The surface that this binder covered was a mixed one: an arginine-rich helix carrying a tyrosine and a histidine, and beside it a patch of strands and loops with valines, alanines and a tryptophan. It belonged to a DUF4258 domain-containing protein from Schaalia cardiffensis, and the sequence used may be just one domain of that protein.

Target sequence: MPRIKRISYHGRRRAAERQISEQELLEVLNDYSLSRPAANGDRMLFEGHVHADGSRVCVVVSWPPDETDSVVVVTCWRK

Starting binder, a helical miniprotein of 94 residues: SNFNFSNKQVKEMIMTPAKIYLKKMERLKKEADDKEFVKKEKEILKEWKAVEKAQKEMLKDLLGLEDPDKIEMIYDMFLDEAEEELDEEEEEEN

Predicted structure:
């Protein structure tokens, strides 16, 4: 499972606005129920349920992961 | 294959203001101390939120989208691309 290399400035603003913690982002990346391309193969969408309240969280990351198996978080939201 | 950034005019209508906003924020981070940064960042974000709302409505209308989550995702991807282009431009200048 990929690790988070960093969260972009825009991604940090979205996470703060939507009250999504880094732990919740990792939960989705480690145990998602859905994954699919979000663009021409340079972004991936992951969707999963978070442990705190069982809500569905979506995370868009850079794709593919880099040499250290890490991605950049682009944005996130709750469904 | 699910999303295509081929419409250059739509992309630039969103990305140009986004780059201006990001450059302003980056300059503020370099020039202000932490206290001043927090204060001015709030002011810039307040103004930017009005711009984002208008740009999302424009994107919704141009693409004919009705799913709010999809509109948000596509818009956010344009903002991320603007951030990436700005970072690349700075590397070329240095």
């Amino acid at each position: 499972m990929p690790r988070i290399k960093r969260i972009s400035y825009h991604g940090r603003r979205r996470a703060a606005e939507r009250q999504i913690s880094e732990q919740e982002l990792l939960e989705v990346l480690n145990d998602y129920s859905l994954s699919r391309p979000a663009a021409n193969g340079d972004r991936m969408l992951f969707e999963g349920h978070v442990h705190a309240d069982g809500s569905r969280v979506c995370v868009v990351v850079s794709w593919p992961p880099d040499e250290t198996d890490s991605v950049v978080v682009v944005t996130c939201w709750r469904k | 294959s699910n999303f295509n950034f081929s419409n250059k005019q739509v992309k630039e209508m969103i990305m140009t203001p986004a780059k201006i906003y990001l450059k302003k924020m980056e300059r503020l981070k370099k020039e202000a101390d932490d206290k001043e940064f927090v204060k001015k960042e709030k002011e810039i974000l307040k103004e930017w939120k009005a711009v984002e709302k208008a740009q999302k409505e424009m994107l919704k209308d141009l693409l004919g989208l009705e799913d709010p989550d999809k509109i948000e995702m596509i818009y956010d991807m344009f903002l991320d691309e603007a951030e990436e282009e700005l970072d690349e431009e700075e590397e070329e200048e240095n």

Nothing here was measured: the structures were predicted, and every effect on binding reflects how a model judged the computed interface.

At the start, the binder's first helix touched the target's Tyr9, and its second ran past the target's Arg13, Arg14 and Glu17. The third helix lay against the target's His10 and reached across to the strands. Each variant was built on the running best, initially this starting design, and compared with it. All substitutions were in the binder.

The first variant combined F3W with D80M, and predicted affinity decreased. Phe3, in the binder's first helix, had made no lasting contact with the target. Asp80, in the third, had formed a salt bridge with the target's Arg43 and rested against its Val74. Methionine could not keep that salt bridge, but the complex was too uncertain to show what either new side chain did, and the loss could not be assigned to one of them. The starting design remained the running best.

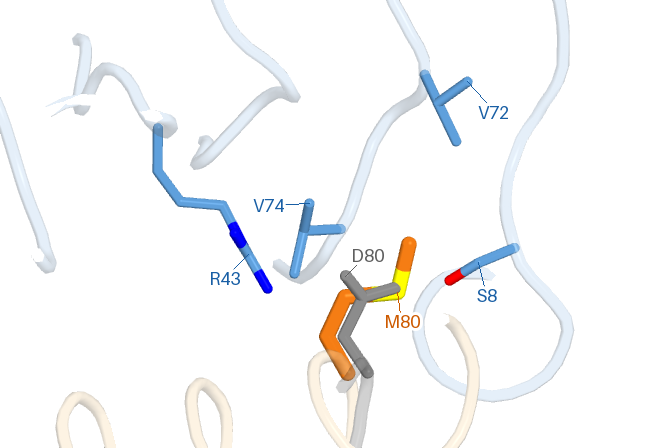
D80M near the target's Ser8, Arg43, Val72 and Val74, with the old side chain in gray, the new one in orange and target residues in blue. The close-ups each come from a single predicted structure, whose polar contacts are dashed; the text follows the consensus of the predictions, so the two can differ.

Pairing L45Y with L79F made the modelled interaction much weaker. The binder's Leu45, in the second helix, had lain against the target's Arg13, and Leu79, in the third, against its His10. With aromatic rings at both positions, the binder had no reliable placement. One or both rings may have been too bulky or rigid for the space, and neither was kept.

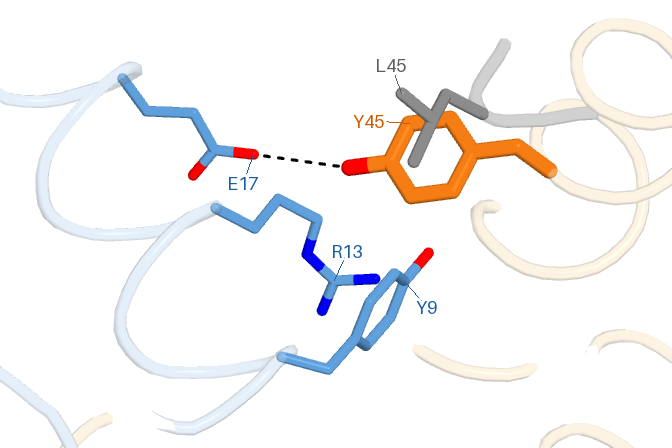
L45Y with the target's Tyr9, Arg13 and Glu17.

With L79V alone, predicted affinity increased. Valine touched the target's His10 as leucine had, and elsewhere the binder's Glu72 gained a salt bridge to the target's Arg14. A small adjustment in how the third helix sat may have brought those charges together, though the contact at position 79 itself offered no explanation. This variant became the running best.

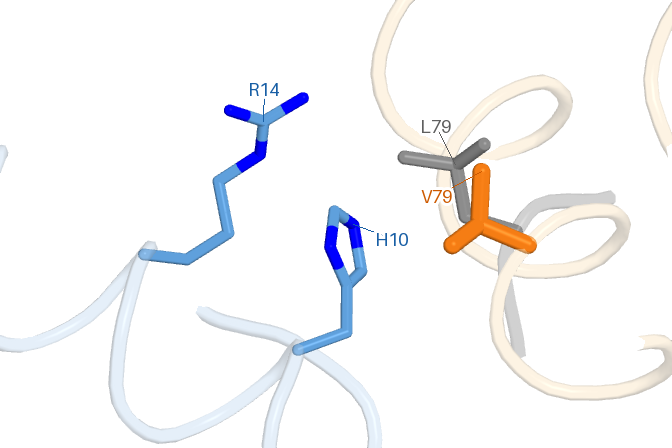
L79V beside the target's His10 and Arg14.

Next came V79E with E84P, which was expected to reduce affinity sharply. The first substitution put a charge where the binder's Val79 had made a nonpolar contact with the target's His10. The second removed Glu84's salt bridge to the target's Arg43 and introduced proline, which lacks the backbone NH that a helix uses for hydrogen bonding. Either could have done the damage, and no dependable arrangement of the complex emerged to tell them apart. Both were discarded.

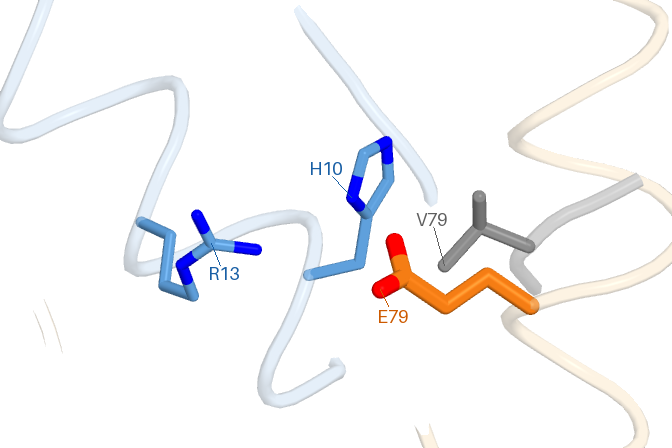
V79E near the target's His10 and Arg13.

E72K brought a large decrease in predicted affinity. The binder's Glu72, in the third helix, had formed salt bridges with the target's Arg14 and Arg18. Lysine held no steady contact with the target, and the whole binder adopted a different pose. The likely reason was electrostatic, since a positive side chain would be repelled by the same arginines that had attracted the glutamate. Glu72 stayed.

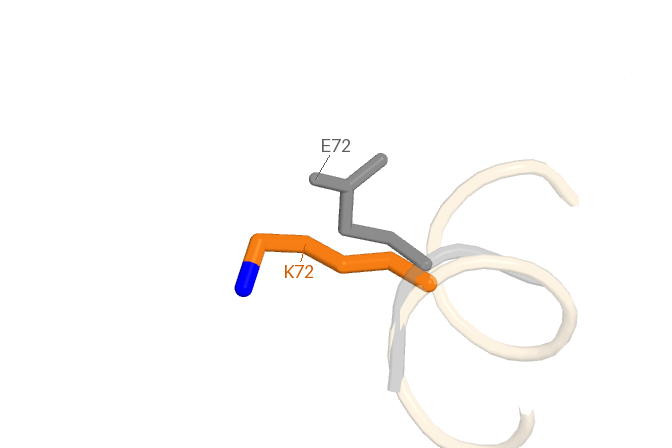
E72K, with the old binder laid onto the new pose and no target residue close enough to draw.

Predicted affinity was essentially unchanged by V79M. Methionine met the target's His10 just as valine had. Because a long, flexible side chain did about as well as a short, branched one, the earlier gain over leucine was probably not a simple matter of size. The running best kept its valine.

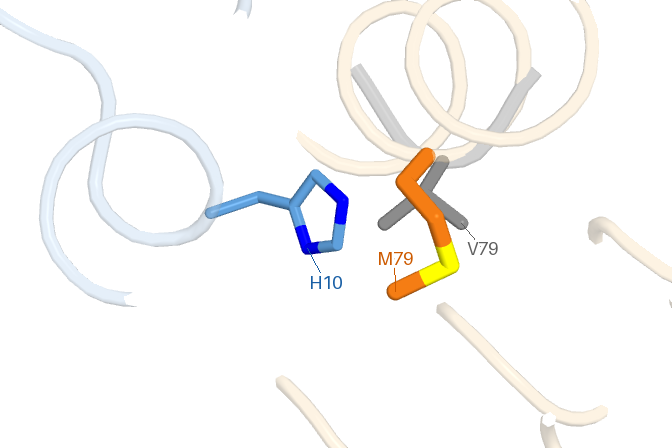
V79M against the target's His10.

The modelled interaction got stronger with D80V. The binder gave up Asp80's salt bridge to the target's Arg43, while valine kept the contact with Val74 and added contacts with the target's Ser8 and His10. An aspartate pays a price for shedding water as an interface closes over it, and a compact nonpolar group seems to have suited this spot better. Methionine had appeared here in a variant that fared worse, but alongside F3W, so it was not a clean comparison. Val80 was carried forward.

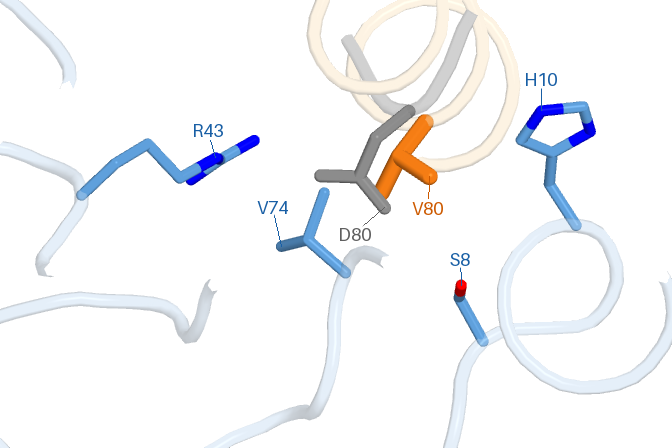
D80V among the target's Ser8, His10, Arg43 and Val74.

Together, M25V and L59M were expected to enhance affinity. In the binder's first helix, Val25 touched the target's Tyr9, as methionine had. Position 59, in the second helix, stayed out of regular contact with the target before and after. What did appear was a contact between the binder's Trp48 and the target's Arg13, perhaps through slight repacking of the helices. Neither substitution could be credited separately, and both entered the running best.

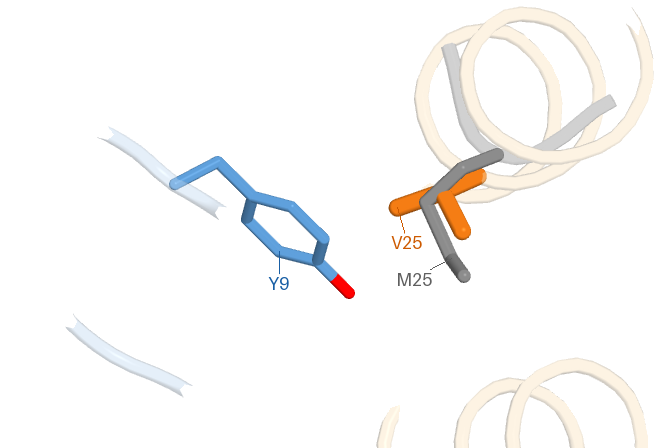
M25V next to the target's Tyr9.

E12K left the modelled interaction about as strong as before. Neither glutamate nor lysine at this position in the binder's first helix engaged the target. The same charge reversal had been very costly at position 72, which suggested that what mattered was a charge's location relative to the arginines. The substitution was not adopted.

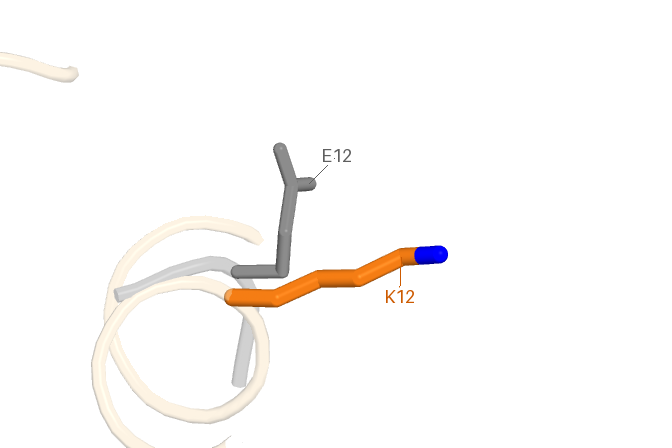
E12K, with no target residue near enough to be drawn.

For Y75E, predicted affinity fell steeply. The binder's Tyr75, in the third helix, had only grazed the target's His10 and Arg14. Glutamate formed a salt bridge with Arg14, and the binder's Glu72 also came to lie against that arginine. However, the binder's Asp76 lost its close packing with Arg14, and Trp48 lost its contact with the target's Arg13. The new acid may have drawn Arg14 out of a better arrangement, or the tyrosine ring may have been supporting the binder's own helices. Despite the added salt bridge, the variant was dropped.

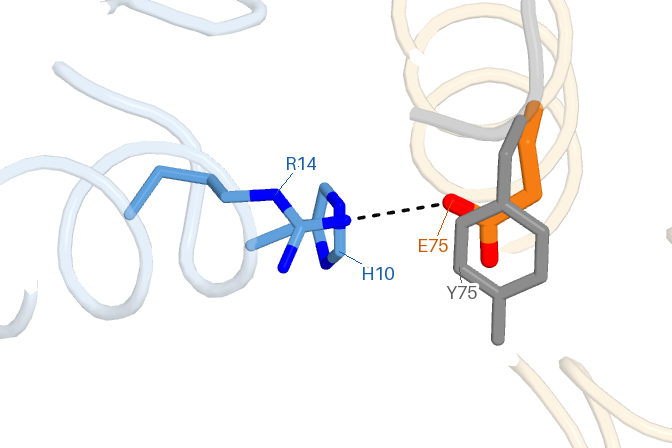
Y75E with the target's His10 and Arg14.

A variant carrying L45F and E52A, both in the second helix, had much lower predicted affinity. Phenylalanine still lay against the target's Arg13, but alanine could not replace Glu52's salt bridge to the target's Arg14. The binder's Glu41 gained a salt bridge with Arg13, while Trp48 lost touch with that residue. The binder's Lys49 lost both its salt bridge to the target's Glu17 and its unfavorable proximity to Arg14. This looked like a shift along the helix, which either substitution might have caused. Neither was retained.

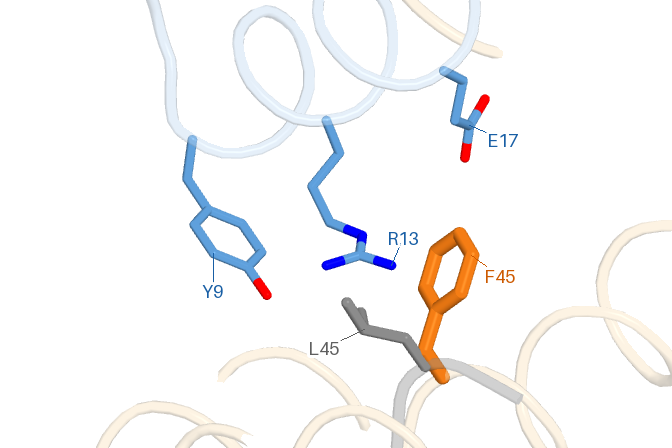
L45F near the target's Tyr9, Arg13 and Glu17.

Combining V80T with E81P was expected to reduce affinity greatly. The binder's Val80 had nestled against the target's Ser8, His10 and Val74, whereas Glu81 had only brushed its Arg43. Threonine is shaped like valine but more polar, and proline could have distorted the third helix right beside its contact residues. The proline was a plausible culprit, but the binder could not be placed with confidence and the effects were not separable. The running best stood.

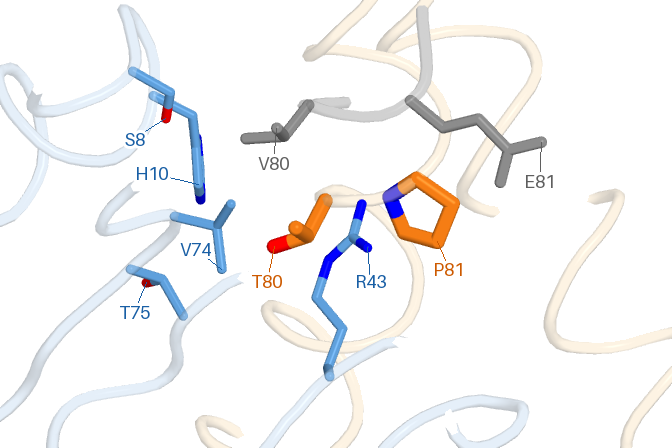
V80T and E81P with the target's Ser8, His10, Arg43, Val74 and Thr75.

E83Y weakened the modelled interaction greatly. The binder's Glu83, late in the third helix, had lain against the target's Ser8 and Tyr9 and hydrogen-bonded to the backbone of Tyr9 and His10. Backbone NH groups at the start of a helix lack partners within it, and a carboxylate is well suited to capping them. Tyrosine presumably could not fill that role. The variant had no well-defined binding mode and was set aside.

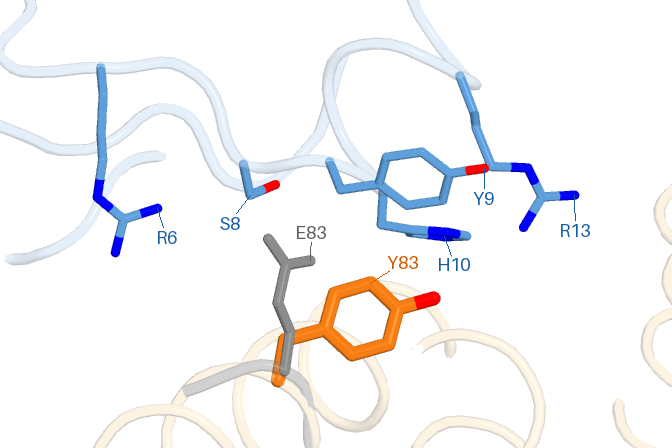
E83Y laid onto the earlier design's pose, with the target's Arg6, Ser8, Tyr9, His10 and Arg13.

The more conservative E83D also produced a large drop in predicted affinity. Aspartate kept the negative charge, yet it made only glancing contact with the target's Tyr9, and the backbone hydrogen bonds were gone. Being one methylene shorter, it apparently could not reach them. Charge alone was evidently not enough, and the binder kept Glu83.

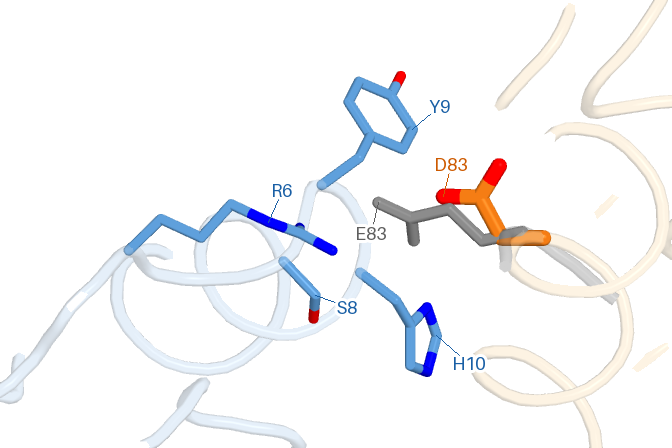
E83D near the target's Arg6, Ser8, Tyr9 and His10.

When L45I was paired with E83H, the modelled interaction was again far weaker. Isoleucine preserved the contact with the target's Arg13. Histidine leaned on the target's Tyr9 but did not hydrogen-bond to the backbone. Farther away, the binder's Glu72 lost its salt bridge to the target's Arg14, Lys49 moved away from that arginine, and Met77 lost contact with the target's Val60. The other results at position 83 made the missing glutamate a likely cause, although L45I could have contributed. Both substitutions were left behind.

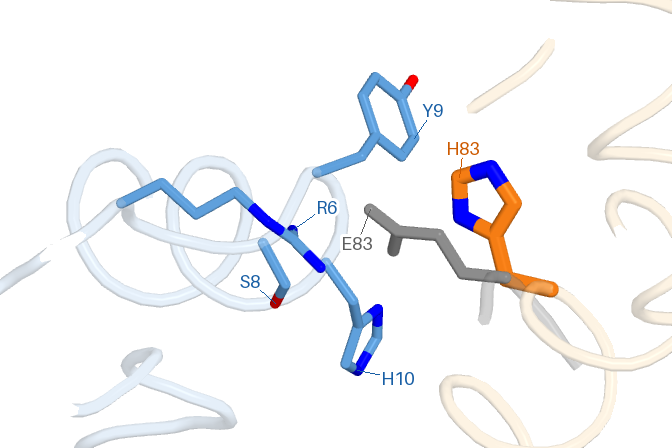
E83H with the target's Arg6, Ser8, Tyr9 and His10.

With M77Q, predicted affinity decreased substantially. The binder's Met77, in the third helix, had settled against the target's Ala38, Ala39, Arg43 and Val60. Glutamine, though similar in length, only skimmed Ala39 and Arg43. Its polar amide was probably a poor match for this largely nonpolar patch, and it was not kept.

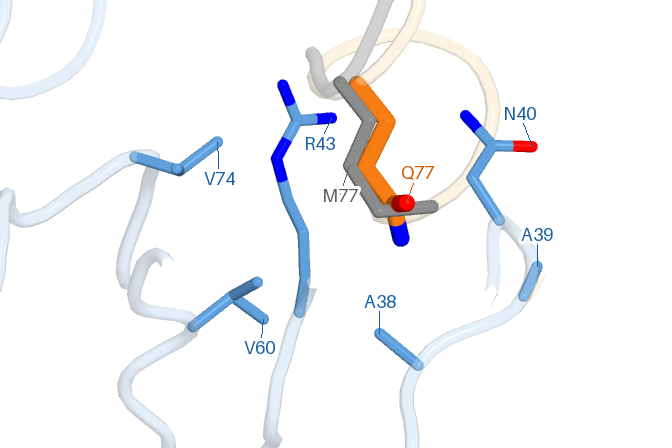
M77Q among the target's Ala38, Ala39, Asn40, Arg43, Val60 and Val74.

L22Y together with M77I increased predicted affinity. In the binder's first helix, Tyr22 took over leucine's contact with the target's Tyr9, offering one aromatic ring to another. Ile77 held on to the target's Arg43 and Val60 but not to the alanines. Elsewhere, the binder's Trp48 lost contact with the target's Arg13, and Glu83 with its Ser8. These contacts did not readily explain the gain, and neither substitution was tested alone. Unlike glutamine, though, isoleucine kept position 77 hydrophobic. The pair became part of the running best.

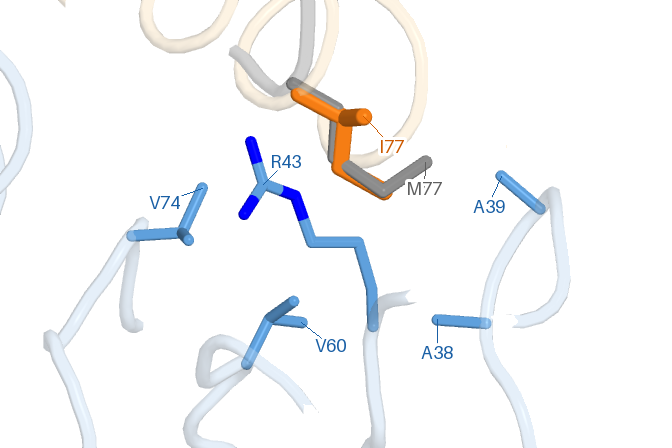
M77I with the target's Ala38, Ala39, Arg43, Val60 and Val74.

Y21L made no appreciable difference to predicted affinity. The binder's Tyr21, in the first helix, had no consistent contact with the target, and leucine just reached the target's Arg13. The binder's Lys49 also no longer sat close to the like charge of the target's Arg14, with no evident benefit. Position 21 seemed peripheral to the interface, and the tyrosine stayed.

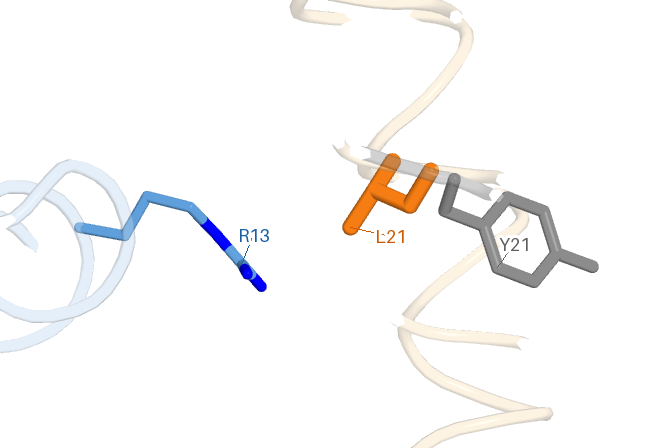
Y21L near the target's Arg13.

The best design overall was therefore the one reached with L22Y and M77I, which also carried M25V, L59M, L79V and D80V. Its predicted affinity was far higher than that of the starting design, and its interface was modelled with confidence.

Final binder: SNFNFSNKQVKEMIMTPAKIYYKKVERLKKEADDKEFVKKEKEILKEWKAVEKAQKEMMKDLLGLEDPDKIEMIYDIFVVEAEEELDEEEEEEN

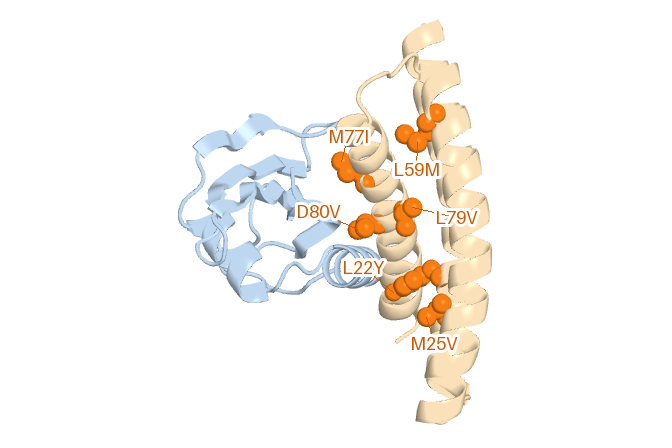
The whole final complex, with the target in pale blue, the binder in pale orange and the side chains that differ from the start as orange spheres.

For this target, the predictions favored a binder whose third helix combined precisely placed acids with a nonpolar face. The clearest needs were glutamate at position 83, long enough to reach the backbone of the target's Tyr9 and His10, and an acid at position 72, facing its Arg14 and Arg18. Between them, the binder's Asp76 bonded to the target's His10, Arg14 and Thr75, though it was never varied. The nonpolar face did well with isoleucine or methionine at 77 against the target's Val60 and Arg43, valine or methionine at 79 against His10, and valine at 80 against Ser8, His10 and Val74.

Around this core, the favored design surrounded the target's Tyr9 with Tyr22, Val25, Glu41 and Leu45, and used Glu52 and Glu84 to pair with the target's Arg14 and Arg43, although none of these binder positions was tested alone. The predictions argued against a positive charge at 72, a shorter acid or a ring at 83, a polar amide at 77 and glutamate in place of Tyr75. Prolines in the third helix and replacements for Leu45 appeared only in paired substitutions, all of which fared poorly, so they merited caution. Even on a surface this rich in arginine, the predictions did not reward every salt bridge: an acid was favored only where it fitted, and at position 80 a small hydrophobic side chain did better.